A surface that mixes charged and hydrophobic side chains poses a chemical problem: a binder must cover the oily patches without stranding polar groups that were content in water. The site studied here, on a DUF695 domain-containing protein from Alphaproteobacteria, spread such a mixture across helices, strands and loops. All structures and binding effects described here came from computation, not from measurement.

The target sequence was: MFIRFVCDRPVDGLDARAGFFVAAYELRDDPELDQYSAQYLEDLLAWFRENLQLPDRFSGSKHDREKEFTRGLSWFRPEADEAIDKAWELAAFLEMHGYQIELLKTDRPGNILYADDDQLVADPYAETPR

The starting binder, a 123-residue nanobody, was: QVQLQESGGGLVQAGSSLRLACAATGSITKFDALGWYRQAPGKQRGMVAIIDSNGDTDYADSVKGRFTISRDNAKNTVYLQMNSLKPEDTATYYCHAAKGPTNLFSADSVNYWGQGTQVTVSS

Numbering ran sequentially along each chain, without an antibody scheme. The nanobody met the target through its binding loops, chiefly CDR3, and through its framework. Each candidate carried mutations in the binder and was compared with the parent, the best design up to that point.

Asp58Asn removed the charge from a CDR2 residue that formed a salt bridge with target Arg65. The mutation was evaluated for its effect on binding, and the prediction was unfavorable. Asn58 found no steady partner, the pose shifted, and the framework lost its hold on target Arg65 and Glu66. The charge may have helped position the framework against that loop.

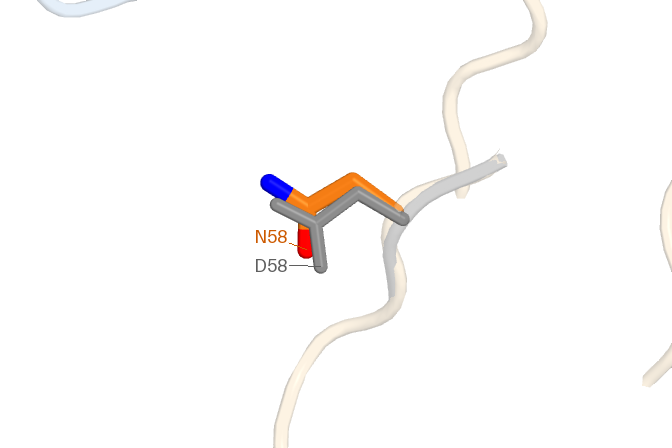
Asp58Asn, with the old binder laid onto the new pose, in the close-up colours of gray for the old side chain, orange for the new and blue for target residues, of which none was near enough to draw. These views use one predicted model apiece and draw its polar contacts as dashes; some don't hold up in repeat predictions, and the text doesn't count them.

Asp108Pro replaced a CDR3 residue that made a salt bridge with target Arg4 and hydrogen bonds with target Ser74, including its backbone. The variant was predicted to be strongly affinity-lowering. It could not be placed on the target with confidence, so its contacts were unknown. Proline has neither a carboxylate nor a backbone NH and restricts the chain, so it may have cost both an anchor and the loop's shape.

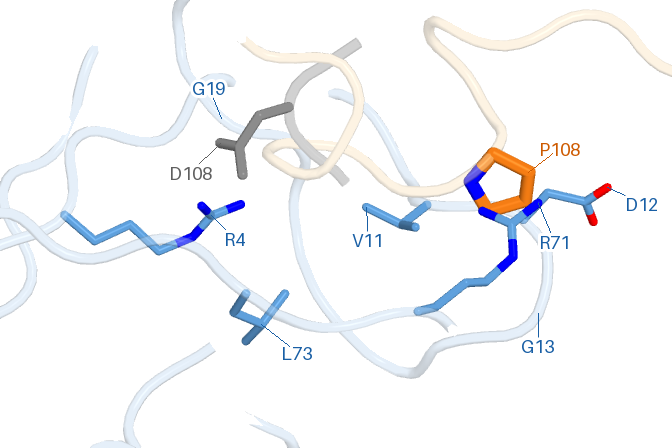
Asp108Pro laid onto the parent's pose, near target Arg4, Val11, Gly19 and Leu73.

Phe105Tyr added a hydroxyl to a CDR3 ring that rested on target Phe69. The model indicated that it likely disfavored complex formation. Tyr105 still met Phe69 and gained a backbone hydrogen bond with target Gly72, but binder Ala107 lost its own with target Gly19. This exchange did not clearly explain the result.

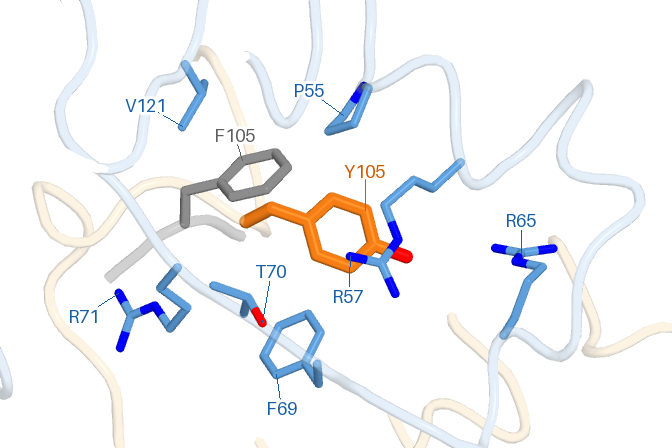
Phe105Tyr beside target Arg57, Phe69 and Thr70.

Phe105His put a smaller, more polar ring in the same place against target Phe69. Its computed effect on binding was neutral, and the parent was retained. His105 kept that contact, although binder Asp58 lost its salt bridge with target Arg65. Apparently the position did not require phenylalanine, and that bridge was not indispensable.

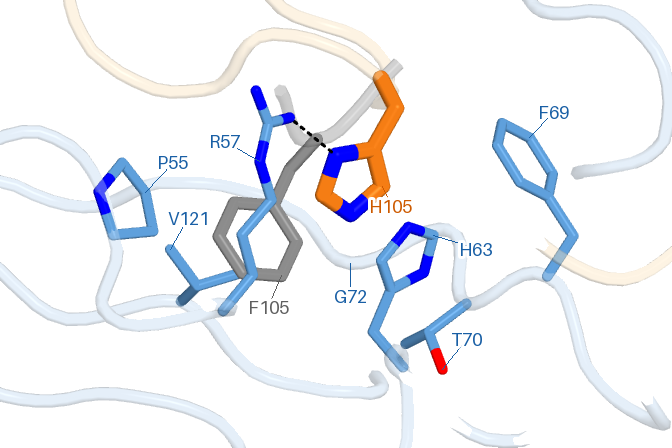
Phe105His beside target Arg57, Phe69 and Gly72.

Gly100Ser gave a side chain to a CDR3 residue that only grazed target Tyr25. The variant was predicted to be affinity-enhancing and became the parent. Ser100 remained marginal, but in CDR1, Lys30 gained a backbone hydrogen bond to target Arg28 and Asp32 a hydrogen bond to target Tyr25. Binder Arg45 reached target Glu68, while binder Phe105 left target Phe69. Serine is less flexible than glycine and may have acted indirectly, by settling the loops.

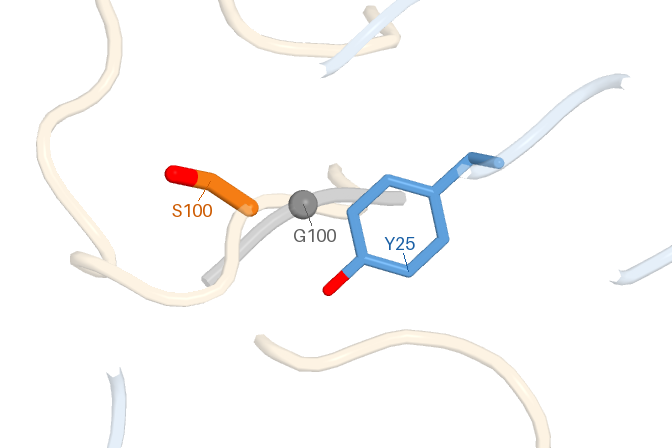
Gly100Ser next to target Tyr25.

Asp32Leu made a CDR1 residue hydrophobic where it had hydrogen-bonded to target Tyr25 and paired with target Arg49. In the prediction, it heavily disfavored complex formation. Leu32 merely brushed target Leu54 and Arg57, the pose moved, and binder Lys99 lost its salt bridge with target Asp29. Leucine can neither accept a hydrogen bond nor balance an arginine, which probably loosened the grip on the target's helices.

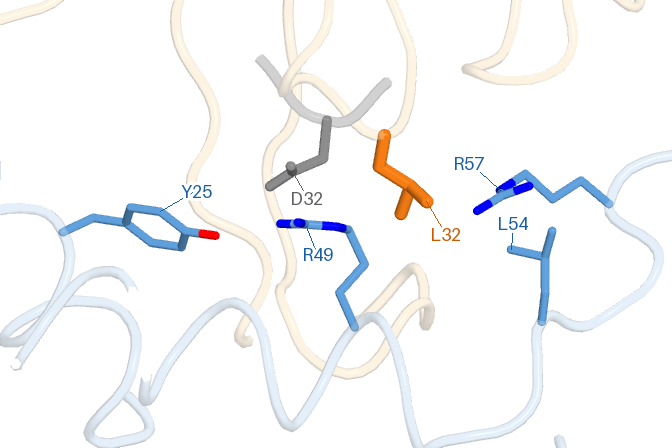
Asp32Leu among target Tyr25, Arg49, Leu54 and Arg57.

Thr29Ser and Lys30Arg came together in CDR1, where Thr29 had no lasting contact and Lys30 made a backbone hydrogen bond to target Arg28. The computed call on binding was unfavorable. Ser29 stayed free, while Arg30 kept the bond and gained a salt bridge with target Asp29, but also lay against the like-charged Arg28. Binder Pro101 lost target Leu45 and its backbone bond with target Arg49. Repulsion may have offset the new bridge, though neither mutation was tested alone.

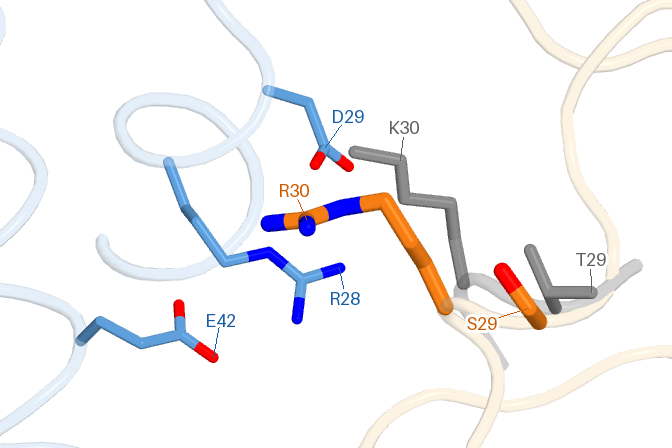
Thr29Ser and Lys30Arg near target Arg28, Asp29 and Glu42.

Pro101Phe enlarged a CDR3 residue that nestled among target Phe21, Tyr25, Leu45 and Phe48 and shared a backbone hydrogen bond with target Arg49. The variant was modelled as sharply affinity-lowering. Phe101 touched Tyr25, Leu45 and Arg49 but neither target phenylalanine, and the pose shifted, pulling binder Thr102 off target Leu52. The hollow seemed to suit a compact, rigid ring, so added hydrophobic bulk was no advantage.

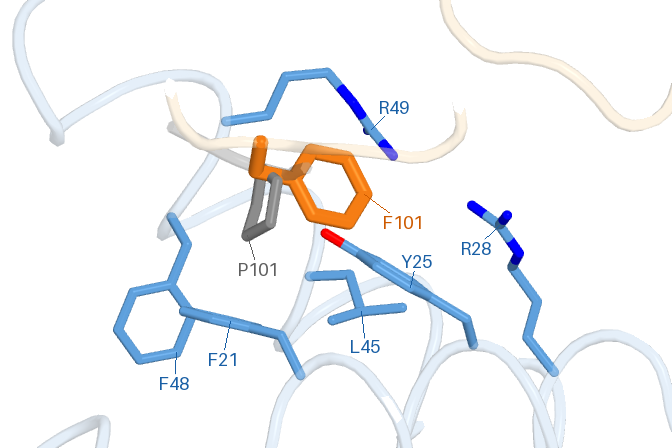
Pro101Phe among target Phe21, Tyr25, Leu45, Phe48 and Arg49.

Leu104Ile moved the branch point of a CDR3 side chain lying against target Tyr114, Gln119 and Val121. It was expected to leave complex formation essentially unaffected and was not kept. Ile104 retained Tyr114 and Gln119 and exchanged Val121 for target Pro55, suggesting that this patch accepted either aliphatic shape.

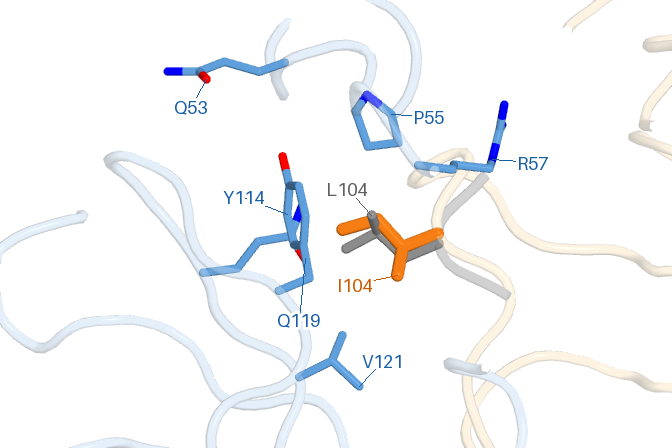
Leu104Ile near target Pro55, Tyr114, Gln119 and Val121.

Asp52Val replaced a CDR2 carboxylate that had no steady contact with the target. The predicted effect on binding was favorable, and this candidate became the parent. Val52 had no steady contact either, and binder Val110 lost touch with target Tyr25, so the contacts did not explain the gain. One possibility was relief from holding an unpaired charge near the interface.

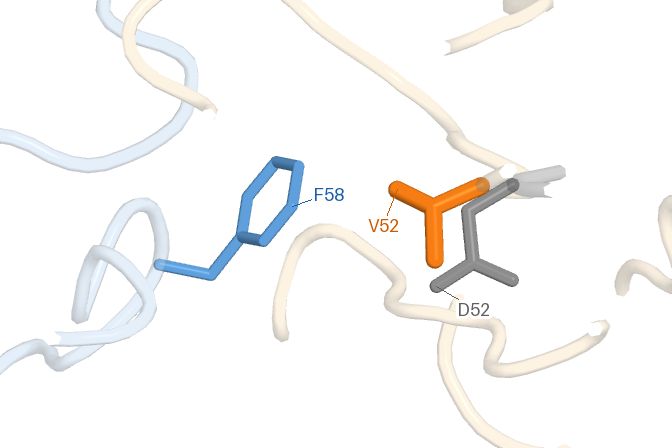
Asp52Val near target Phe58.

Asn103Glu and Asp108Ser relocated a negative charge within CDR3. Asn103 had lain against target Leu54 and Pro55 and bonded to the backbone of target Arg57, while Asp108 held target Arg4, Gly19 and Ser74. The variant was predicted to be severely affinity-lowering. Glu103 rested on Ser74, and Ser108 only skimmed its surroundings, with no bridge to Arg4. Losing that anchor was a plausible cause, consistent with Asp108Pro, but Glu103 could also have contributed.

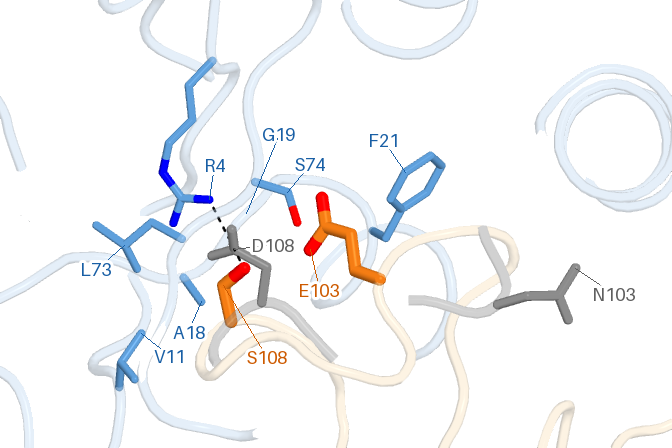
Asn103Glu and Asp108Ser near target Arg4, Gly19, Leu73 and Ser74.

Lys99Val and Asn103Asp both made CDR3 more negative. Lys99 had lain along target Tyr25, close to target Arg28, and paired with target Asp29; Asn103 had touched target Leu54, Pro55 and Arg57. By the model, the pair greatly disfavored complex formation. Val99 kept only Tyr25, Asp103 sat against target Pro55 and Val121, and the pose shifted, breaking the hydrogen bonds from CDR1. The lost salt bridge, a carboxylate in nonpolar company, or both may have been responsible.

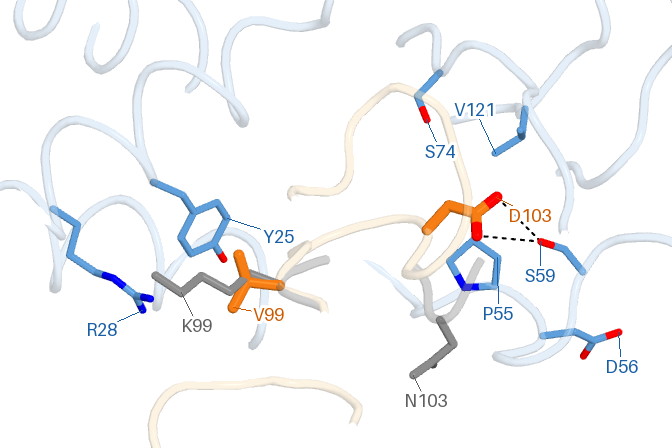
Lys99Val and Asn103Asp near target Tyr25, Arg28, Pro55 and Val121, with the old binder laid onto the new pose.

Asp32Glu lengthened the CDR1 acid that engaged target Tyr25 and Arg49, while Tyr59Asn shrank a CDR2 residue at the fringe of target Phe58. Their joint effect on binding was computed to be unfavorable. Glu32 kept both partners and added a salt bridge with target Arg28, Asn59 remained peripheral, and binder Thr102 lost target Gln119. The contacts offered no clear cause, and either mutation could have been the costly one.

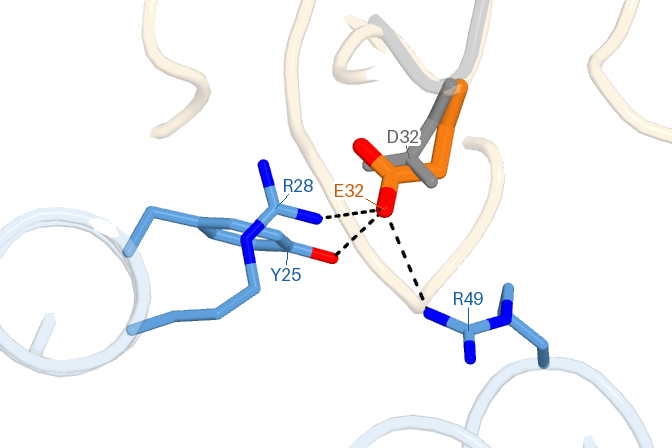
Asp32Glu with target Tyr25, Arg28 and Arg49.

Ser109Val placed a branched, nonpolar side chain at a CDR3 position that scarcely reached target Val22. The variant was predicted to be affinity-lowering. Val109 made no lasting contact, and farther along the loop, binder Pro101 lost target Leu45 and its backbone bond with target Arg49. Valine may have altered the loop's conformation without supplying packing of its own.

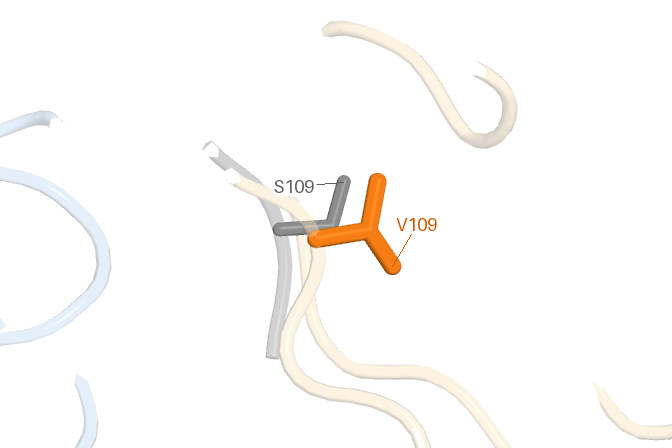
Ser109Val, with no target residue close enough to be drawn.

Leu104Ile returned alongside Phe105Met. In this parent's CDR3, Leu104 touched target Pro55, Tyr114, Gln119 and Val121, and Phe105 leaned on target Arg57. The model suggested that the pair favored complex formation, and it became the parent. In a shifted pose, Ile104 met target Leu54, while Met105 lay against target Lys67 and made a backbone hydrogen bond with target Thr70. Framework Tyr37 and Gln44 reached target Phe69 and Glu68, respectively. Flexible methionine may have allowed this reseating, but although Leu104Ile alone had been neutral in an earlier parent, the two could have cooperated.

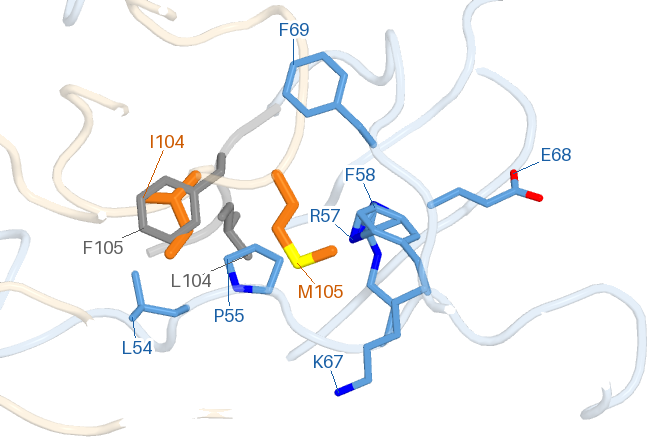
Leu104Ile and Phe105Met near target Leu54, Lys67, Glu68 and Phe69.

Thr102Ile and Met105Phe added hydrophobic bulk to CDR3, where Thr102 touched target Leu52 and Met105 engaged target Lys67 and Thr70. The predicted effect on binding was unfavorable, and the parent stood. Ile102 additionally reached target Phe21 and Phe48, while Phe105 kept the Thr70 bond and met target Arg57 and Phe69. However, framework Tyr37, Gln44 and Met47 lost contacts with target Phe69, Glu68 and Lys67, respectively. Local packing may have come at the framework's expense, though the mutations' effects could not be separated.

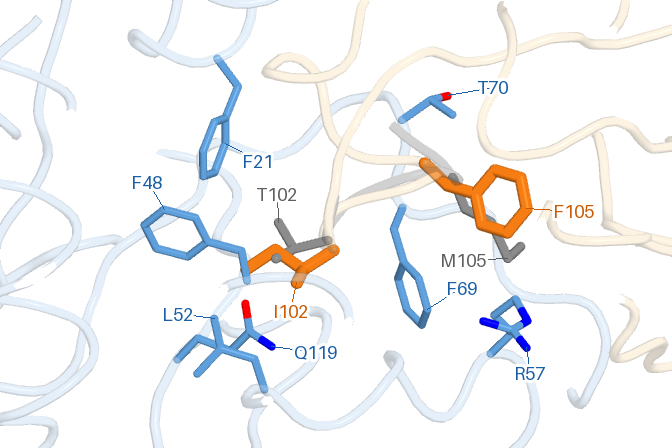
Thr102Ile and Met105Phe among target Phe21, Phe48, Leu52, Arg57 and Phe69.

The best design overall carried Asp52Val, Gly100Ser, Leu104Ile and Phe105Met. It had a confidently modelled interface and was predicted to bind far better than the starting nanobody.

Its sequence was: QVQLQESGGGLVQAGSSLRLACAATGSITKFDALGWYRQAPGKQRGMVAIIVSNGDTDYADSVKGRFTISRDNAKNTVYLQMNSLKPEDTATYYCHAAKSPTNIMSADSVNYWGQGTQVTVSS

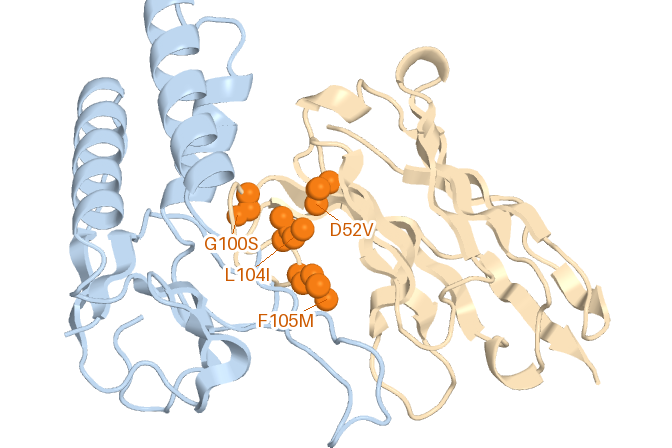
The final complex, with the target in pale blue, the binder in pale orange and the side chains that differ from the start as orange spheres.

Taken together, the predictions favored a compact hydrophobic contact supported by matched charges. Binder Pro101 suited the hollow formed by target Phe21, Tyr25 and Phe48. The binder's best-supported polar anchors were Asp32, facing target Tyr25 and Arg49, and Asp108, facing target Arg4 and Ser74. Binder Asp58, which finally paired with target Lys67, was better left acidic, and binder Lys99 complemented target Asp29, although it was never changed alone.

Elsewhere the predictions favored a small serine at binder position 100, valine over an unpaired acid at 52, and isoleucine with methionine at 104 and 105. In that design, binder Val52 and Ile104 covered target Leu54, while the framework, led by Tyr37, Arg38 and Trp113, held the target loop from Glu66 to Phe69. The predictions disfavored stripping the anchoring charges, enlarging Pro101, and placing tyrosine at 105 or valine at 109; they also cast doubt on acids at 103, which were tried only in pairs. A new salt bridge or extra packing was not enough to recommend a mutation, because the fit of the whole interface appeared to matter more.